Target, a pyridoxamine 5'-phosphate oxidase N-terminal domain-containing protein from Ktedonobacteraceae: MADQHLASEKPEFEKAIRHREVPFALPDATTPDGQRILKRLRDEQTIWFTTVDEEGSPHALPVAFVWDEARGTLLTYSAPQGERDRLEHIARNPHVGLHFEMGHDADLLVMTGEASVSRDDPPSNECPAWVEKYRDYFARLGMSLARAAEAAPVSLRIRPQTLRYMRSPF

Starting design, a 63-residue minibinder: MTKEELRNLIVKEVLGDDAKNMGKKTLKIFLEFADSMLDVFKGTDVTVEEILEEAHLPKTFFV

Predicted complex (target, then binder):
């Protein structure tokens, strides 16, 4: 007969919650942590996207993205199947990782999610949220949003499933 | 530095093995962005190393 651990000590349980992977919920903008998470989702230029190959090995690369709060998903664009292994990885195993680089505040934000090719999204240069986020950056470097959309035409949506947020003590 | 020289450095230093795995159209478009970066930074104090470091960020739109 296996003993169950009782959550009888409130401080220990609260510590575990801060470091635990929890089910994803839309961040609560009325709390400081929710505000920090939402700011990163809105403002970060890139996110690390981890897919798993047929042998179970993780492959991570930074990708451009937008957060779609209305749908509760992250949108990114990829090169066509055959040019980018991640599409084959996702087709076989849609479970993925997402994490940000440690920010200026040294906060860590790590998520798991489920990725799929989207059929309902326009090319990136016709996605208002994408254009709003990246237009000024592209203009500064003389780069064309339309040309980038031609290079990466496949819309991917990742629905977060779990989240771990670890605040910096500084 | 010429555009051809920057393109060669981008393939070698920024893309590495990714260049081998990229489709021809995707690689062409990324190298067009390398040309644009050179045009933007021409006549500034920006070094080749700084251009190469900057190129890793545009890469995130193609990986």
């Amino acid at each position: 007969m296996a003993d169950q651990h009782l959550a009888s000590e409130k401080p220990e349980f609260e510590k575990a919650i801060r470091h635990r992977e929890v089910p994803f919920a839309l961040p609560d903008a009325t709390t400081p942590d929710g505000q920090r998470i939402l700011k990163r989702l809105r403002d970060e230029q890139t996110i690390w996207f981890t897919t798993v190959d047929e042998e179970g090995s993780p492959h991570a690369l930074p990708v451009a993205f937008v957060w779609d709060e209305a749908r509760g998903t992250l949108l990114t664009y990829s090169a066509p199947q055959g040019e980018r292994d991640r599409l084959e990885h996702i087709a076989r195993n849609p479970h993925v990782g997402l994490h940000f680089e440690m920010g200026h505040d040294a906060d860590l934000l790590v998520m798991t999610g489920e990725a799929s090719v989207s059929r309902d999204d326009p090319p990136s240069n016709e996605c208002p949220a994408w254009v709003e986020k990246y237009r000024d950056y592209f203009a500064r470097l003389g780069m064309s949003l339309a040309r980038a959309a031609e290079a990466a035409p496949v819309s991917l949506r990742i629905r977060p499933q779990t989240l771990r947020y670890m605040r910096s003590p500084f | 530095m010429t555009k051809e020289e920057l393109r060669n450095l981008i393939v070698k230093e920024v893309l590495g093995d990714d260049a081998k795995n990229m489709g021809k159209k995707t690689l062409k478009i990324f190298l067009e962005f390398a040309d644009s970066m050179l045009d933007v930074f021409k006549g500034t104090d920006v070094t080749v190393e700084e251009i190469l470091e900057e190129a890793h960020l545009p890469k995130t739109f193609f990986v």

The site on the target centers on a hydrophobic surface formed by Trp130, Tyr134, Tyr137, Phe138, Leu141 and Met143. Adjoining it are a helix carrying Arg147, Glu150 and Ala151, a patch comprising Thr46 and Leu61 to Ala64, and a polar segment from Gln81 to Arg86. The starting binder engages the site through helices 3 and 4 and its last residue. All structures and outcomes described here are computed, and none rests on a binding measurement.

## Candidate 1: Leu57Lys

Leu57Lys, in binder helix 4, is strongly disfavored by the calculation. The leucine rests against target Tyr137, whereas the lysine variant cannot be placed reliably on the target. A charge may be poorly tolerated beside this aromatic surface, although there are no dependable new contacts to confirm it. The starting design remains the running best.

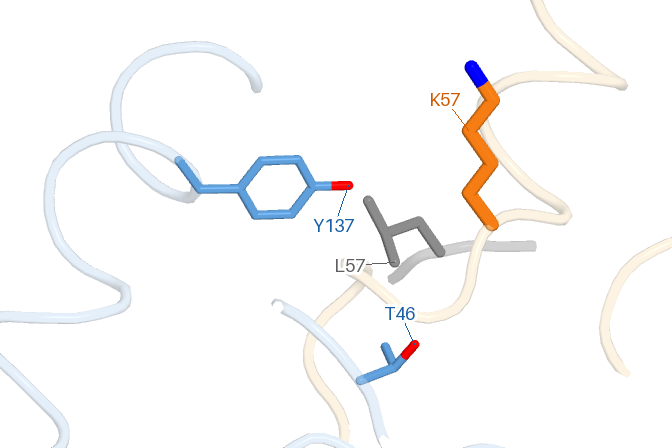
Leu57Lys overlaid on the earlier design's pose, with the old side chain in gray, the new one in orange, and target Thr46 and Tyr137 in blue. In every panel, a dashed line is a polar contact in that particular model; some don't hold up in repeat predictions, and the text doesn't count them.

## Candidate 2: Thr60Ile

Thr60Ile, in helix 4, comes out ahead in the prediction and is carried forward. Both residues contact target Thr46, Pro62 and Val63, but isoleucine replaces a main-chain hydrogen bond to target Ala64 with packing. Elsewhere, binder Asp17 and Asp18 gain salt bridges to target Arg84, and binder Asn21 gains a main-chain bond to target Gly82. The benefit may come from added nonpolar surface, these distant contacts, or both.

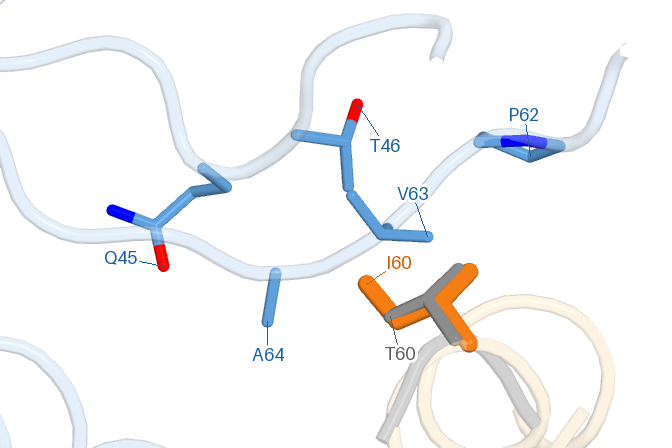
Thr60Ile beside target Gln45, Thr46, Pro62, Val63 and Ala64.

## Candidate 3: Pro58Leu

Pro58Leu, in helix 4, is predicted to be beneficial and joins Thr60Ile in the running best. Proline lies against target Tyr137, Leu141 and Met143. Leucine keeps the Met143 contact, and its backbone hydrogen-bonds to Tyr137. Removing the proline ring plausibly frees the main chain to make this bond while preserving a hydrophobic side chain.

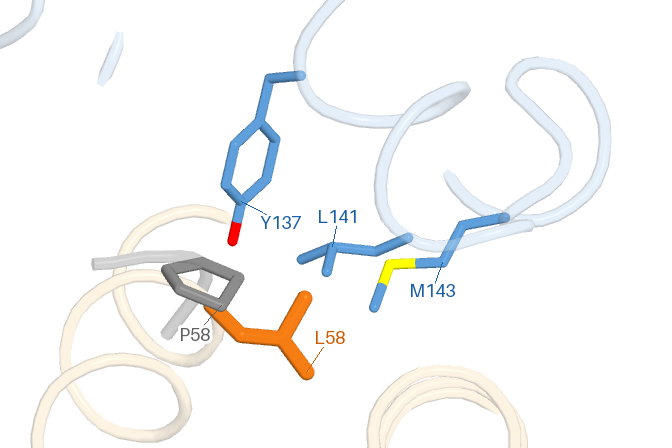
Pro58Leu with target Tyr137, Leu141 and Met143.

## Candidate 4: Val63Asn

Val63Asn, at the binder's C terminus, is predicted to be neutral and is not retained. The backbone hydrogen bond to target Arg86 persists, and asparagine adds contact with target Leu61 and a bond to the backbone of target Pro62. Binder Asn21, however, loses its hold on target Gly82, so gains and losses may cancel.

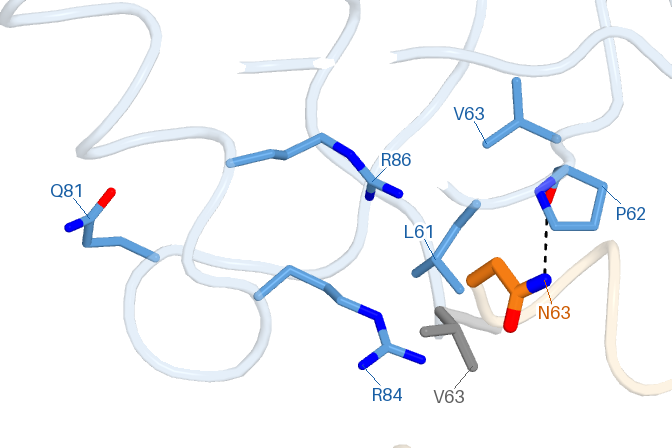
Binder Val63Asn near target Leu61, Pro62, Arg84 and Arg86.

## Candidate 5: Leu57Met

Leu57Met performs on a par with the running best in silico and is set aside. Methionine preserves the contact with target Tyr137 and also reaches target Thr46. A flexible nonpolar chain appears to be an adequate replacement, but its extra reach brings no evident advantage.

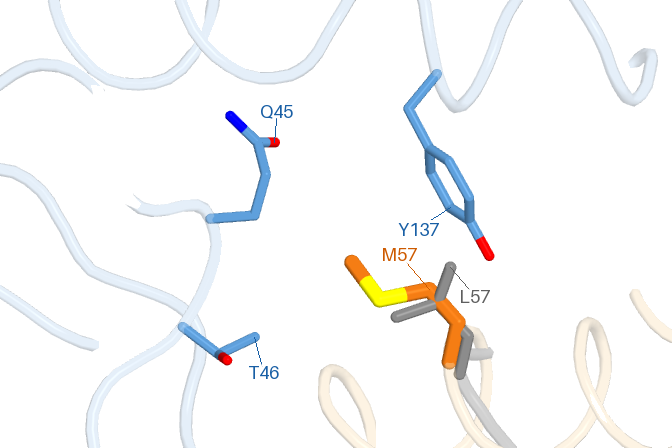
Leu57Met with target Gln45, Thr46 and Tyr137.

## Candidate 6: Ile29Gln

The predicted effect of Ile29Gln, in helix 3, is strongly negative, and the running best is unchanged. Isoleucine lies across target Arg147, Glu150 and Ala151, of which glutamine retains only Ala151. The bonds from binder Asn21 to target Gly82 also disappear. A branched hydrocarbon probably covers the alanine and the aliphatic stems of the charged residues better than a polar amide can.

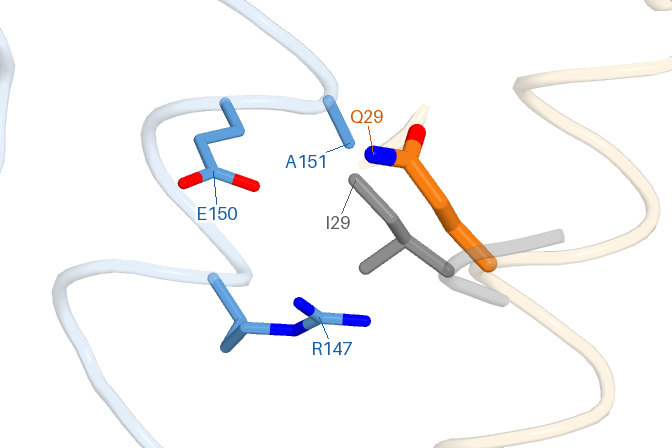
Ile29Gln facing target Arg147, Glu150 and Ala151.

## Candidate 7: Leu57Val

Leu57Val comes out level in the prediction, so leucine stays. Valine, though shorter, still contacts target Tyr137. Together with the methionine and lysine results, this suggests that nonpolar character matters more than exact shape at binder position 57.

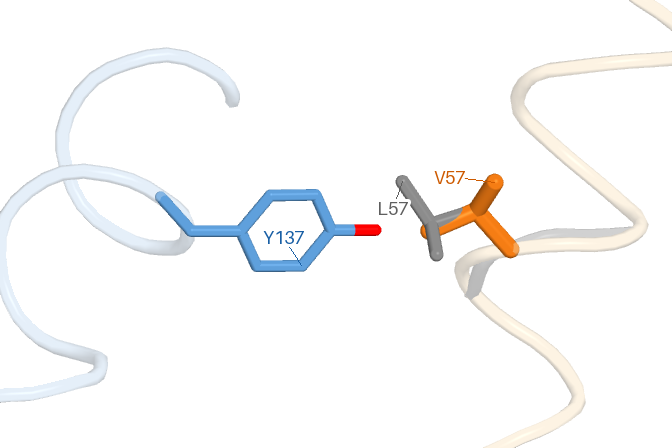
Leu57Val beside target Tyr137.

## Candidate 8: Asp18Glu and Ile29Phe

Asp18Glu in helix 2 and Ile29Phe in helix 3 together underperform in silico by a wide margin, and neither is kept. Glutamate maintains the salt bridge to target Arg84, and phenylalanine touches the same target residues as isoleucine, but binder Asn21 separates from target Gly82. Either larger side chain could displace the binder from that loop, and their effects cannot be separated here.

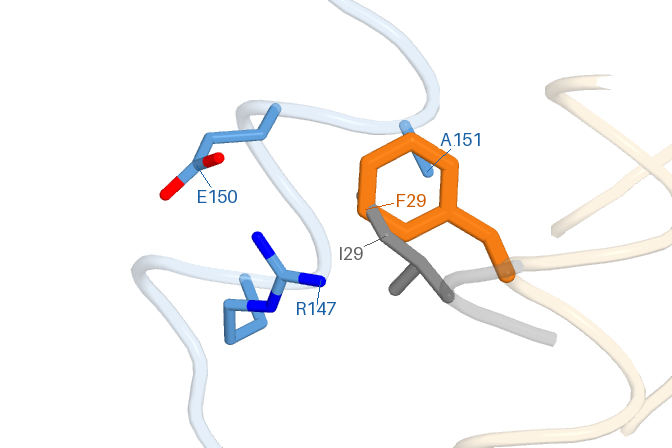
Ile29Phe facing target Arg147, Glu150 and Ala151.

## Candidate 9: Glu54Ser

Glu54Ser, in helix 4, is neither favored nor disfavored by the calculation and is not adopted. Glutamate forms a salt bridge with target Arg140 and contacts target Leu141, whereas serine only grazes target Tyr137. The salt bridge may contribute little, or new packing elsewhere, such as binder Met37 against target Met143, may compensate.

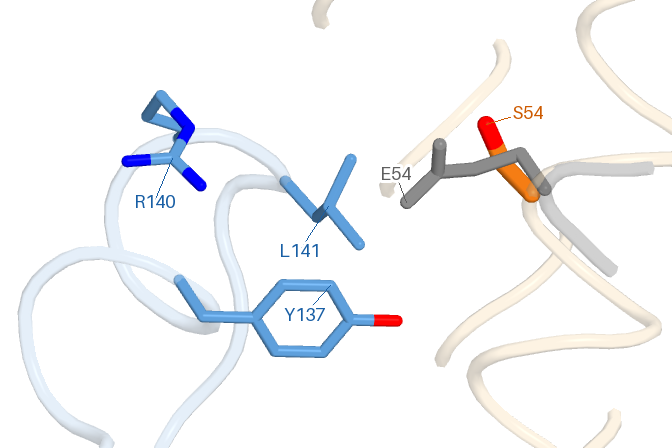
Glu54Ser with target Tyr137, Arg140 and Leu141.

## Candidate 10: Phe33Ala and Ile60Thr

Phe33Ala in helix 3, combined with the reversion Ile60Thr, outperforms the running best in silico. Phenylalanine contacts target Phe138, Met143, Arg147 and Ala148, while alanine reaches only Met143. Threonine restores the main-chain bond to target Ala64, and binder Asn21 gains a bond to the backbone of target Arg84.

Because isoleucine was favored over threonine earlier, one reading is that removing the bulky ring lets the binder settle more comfortably. Phe33Ala is not tested alone, however, so the credit belongs to the pair. Both are carried forward alongside Pro58Leu.

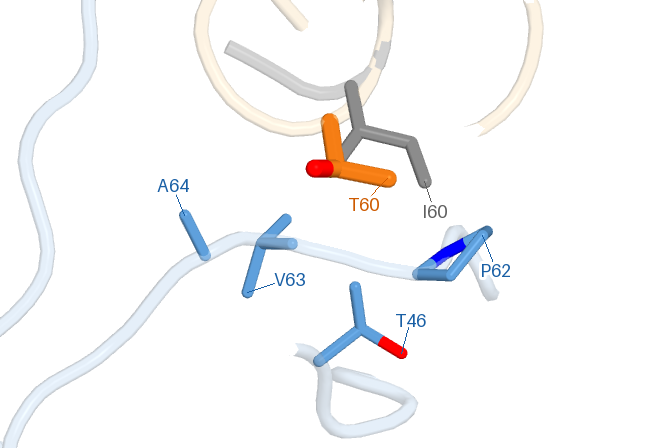
Ile60Thr beside target Thr46, Pro62, Val63 and Ala64.

## Candidate 11: Val63Asn

On the new running best, Val63Asn again has a neutral predicted effect and is left out. Both residues contact target Leu61 and bond through their backbone to target Arg86. Asparagine's additional bond to the backbone of target Pro62 may only repay the cost of removing water from its amide.

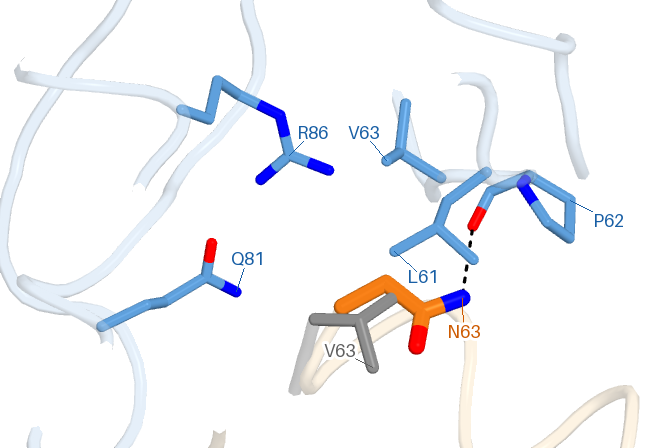
Binder Val63Asn near target Leu61, Pro62, Gln81 and Arg86.

## Candidate 12: Ser36Asn and Glu50Gln

Ser36Asn in helix 3 and Glu50Gln in helix 4 jointly leave the prediction essentially unchanged and are not retained. Like serine, asparagine hydrogen-bonds to the backbone of target Leu141 and Gly142. Binder position 50 has no persistent contact with the target in either form, which is consistent with the result.

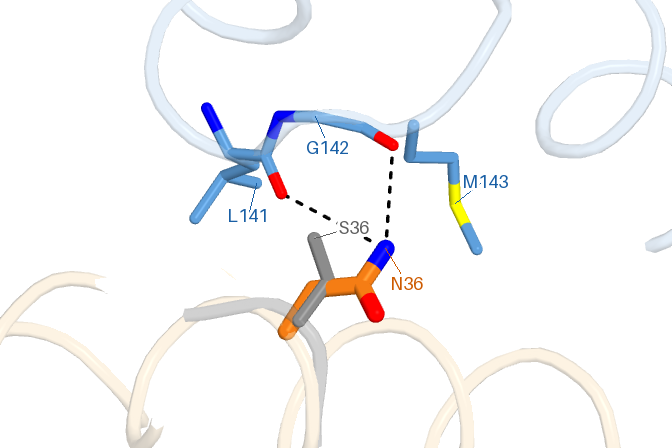
Ser36Asn with target Leu141, Gly142 and Met143.

## Candidate 13: Ser36Asn

Ser36Asn alone is also predicted to be neutral, and serine stays. Asparagine keeps the same hydrogen bonds and leans on target Leu141, while binder Val40 loses contact with that residue. Either small polar side chain seems to satisfy the target loop, and comparison with the preceding candidate implies little effect from Glu50Gln.

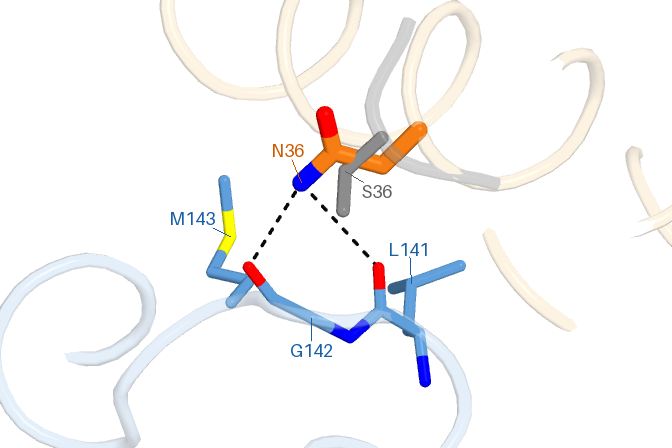
Ser36Asn alone, beside target Leu141, Gly142 and Met143.

## Candidate 14: Asp17Glu

Asp17Glu, in helix 2, ties with the running best in the prediction and is not kept. Both acids merely brush target Arg84. Lengthening a peripheral side chain without altering its charge probably changes little that the target encounters.

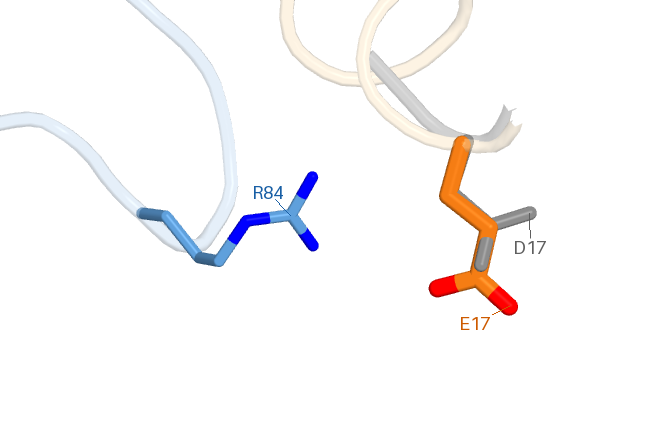
Asp17Glu near target Arg84.

## Candidate 15: Val40Asn

The calculation shows no clear preference for or against Val40Asn in helix 3, so valine remains. Nonpolar contact with target Leu141 gives way to hydrogen bonds with the backbone of target Arg140 and Leu141. Meanwhile, binder Ser36 loses its bond to target Gly142, and binder Glu54 and Leu58 lose theirs to target Tyr137. One set of polar contacts appears to be traded for another.

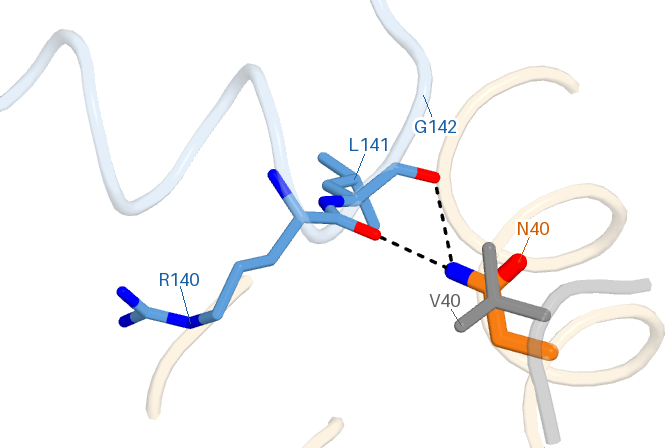
Val40Asn with target Arg140, Leu141 and Gly142.

## Candidate 16: Asn21Ser and Lys28Tyr

Asn21Ser in helix 2, paired with Lys28Tyr in helix 3, comes out behind in the prediction and is discarded. Asparagine hydrogen-bonds along the backbone of target Gly82, Glu83 and Arg84, whereas serine scarcely reaches Glu83. Tyrosine removes a positive charge near target Arg147 but makes no lasting contact. The lost loop bonds may outweigh any relief of repulsion, though neither substitution is tested separately.

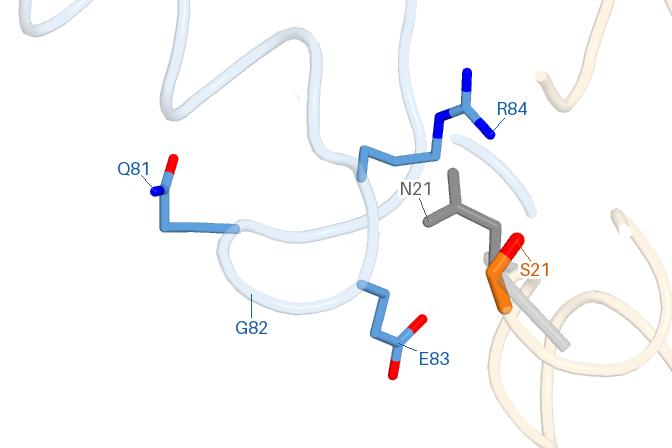
Asn21Ser beside target Gln81, Gly82, Glu83 and Arg84.

## Candidate 17: Asn21Asp and Glu32Asp

Asn21Asp with Glu32Asp, the latter in helix 3, is predicted to be strongly deleterious, and the running best stands. Binder Asp21 still touches target Arg84 but loses the loop hydrogen bonds, plausibly because a carboxylate cannot donate to backbone carbonyls as an amide does. The shorter acid at binder position 32 loses the salt bridge to target Arg147. Either loss, or both, could account for the decline.

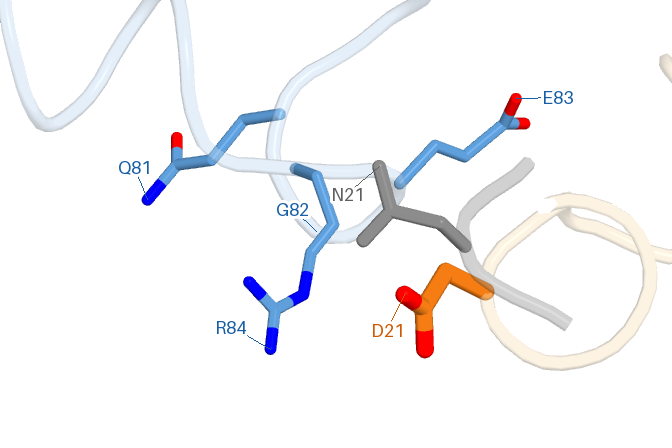
Asn21Asp beside target Gln81, Gly82, Glu83 and Arg84.

## Candidate 18: Thr60Met

Thr60Met is disfavored by the calculation and is not carried forward. Methionine still contacts target Thr46 and Pro62 but gives up packing against target Val63 and the main-chain bond to target Ala64. Isoleucine also lacked that bond yet was favored in an earlier background, so the likelier explanation is that this patch suits a compact, β-branched side chain.

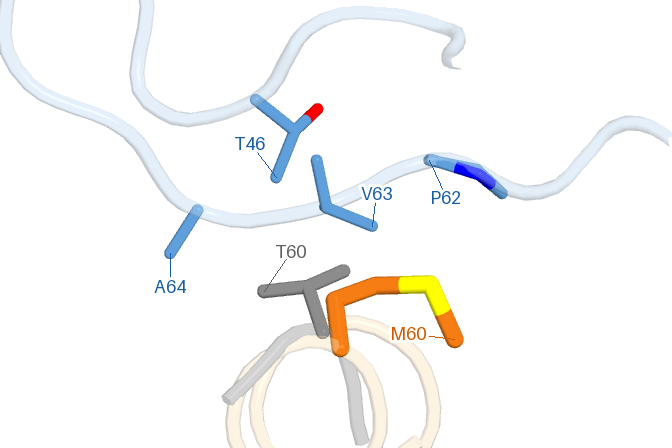
Thr60Met beside target Thr46, Pro62, Val63 and Ala64.

## Candidate 19: Leu57Met

Leu57Met is once more predicted to be neutral and is not adopted. In this background, leucine only skims target Gln45, Thr46 and Tyr137, while methionine sits firmly against them. As before, closer contact at this position does not translate into a computed advantage.

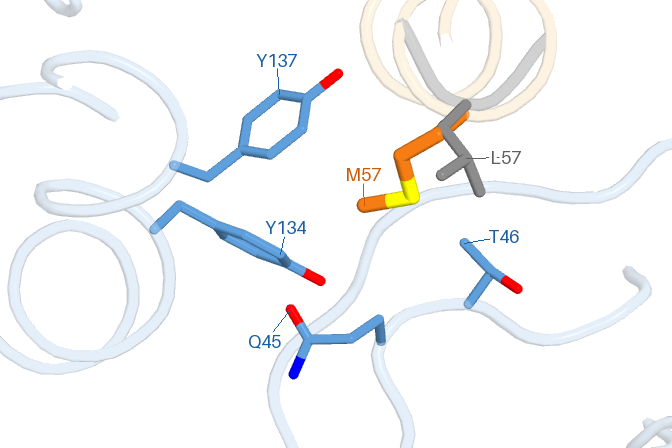
Leu57Met with target Gln45, Thr46, Tyr134 and Tyr137.

## Final design

The best design overall is candidate 10: MTKEELRNLIVKEVLGDDAKNMGKKTLKIFLEAADSMLDVFKGTDVTVEEILEEAHLLKTFFV

It comes out far ahead of the starting design in the prediction, and its interface is modelled with confidence. It differs from the start only by Phe33Ala and Pro58Leu, since position 60 has returned to threonine.

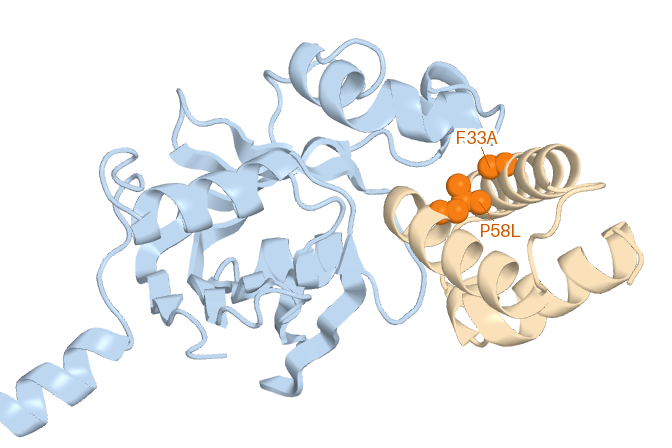
The final complex, with the target in pale blue, the binder in pale orange, and side chains that differ from the start as orange spheres.

## What the predictions favor

The predictions favor a hydrophobic center flanked by hydrogen bonds to the target's backbone. Binder Phe61 sits among target Trp130, Tyr134, Tyr137 and Phe138, and binder Met37 and Phe41 cover target Leu141, although these binder positions are never varied. Near target Met143, leucine is preferred to proline at binder position 58, and alanine suffices at 33 alongside Thr60. Branched side chains appear to suit binder position 29 (isoleucine) and position 60 (threonine or isoleucine), while 57 accepts leucine, methionine or valine.

Around this center, the favored design keeps the amide of binder Asn21 against the target's Gly82 to Arg84 loop, and binder Asp18 and Glu32 paired with target Arg84 and Arg147, respectively. The evidence for these positions comes from double substitutions. Binder positions 17, 36, 40, 50, 54 and 63 tolerate the replacements tried without benefiting from them.

The calculations argue against lysine at binder position 57, glutamine at 29 and methionine at 60. They also disfavor the combinations that enlarge residues 18 and 29 or replace Asn21, all of which lose hydrogen bonds to the target's Gly82 loop. Preserving the fit across the whole site appears to matter more than adding contacts at any one residue.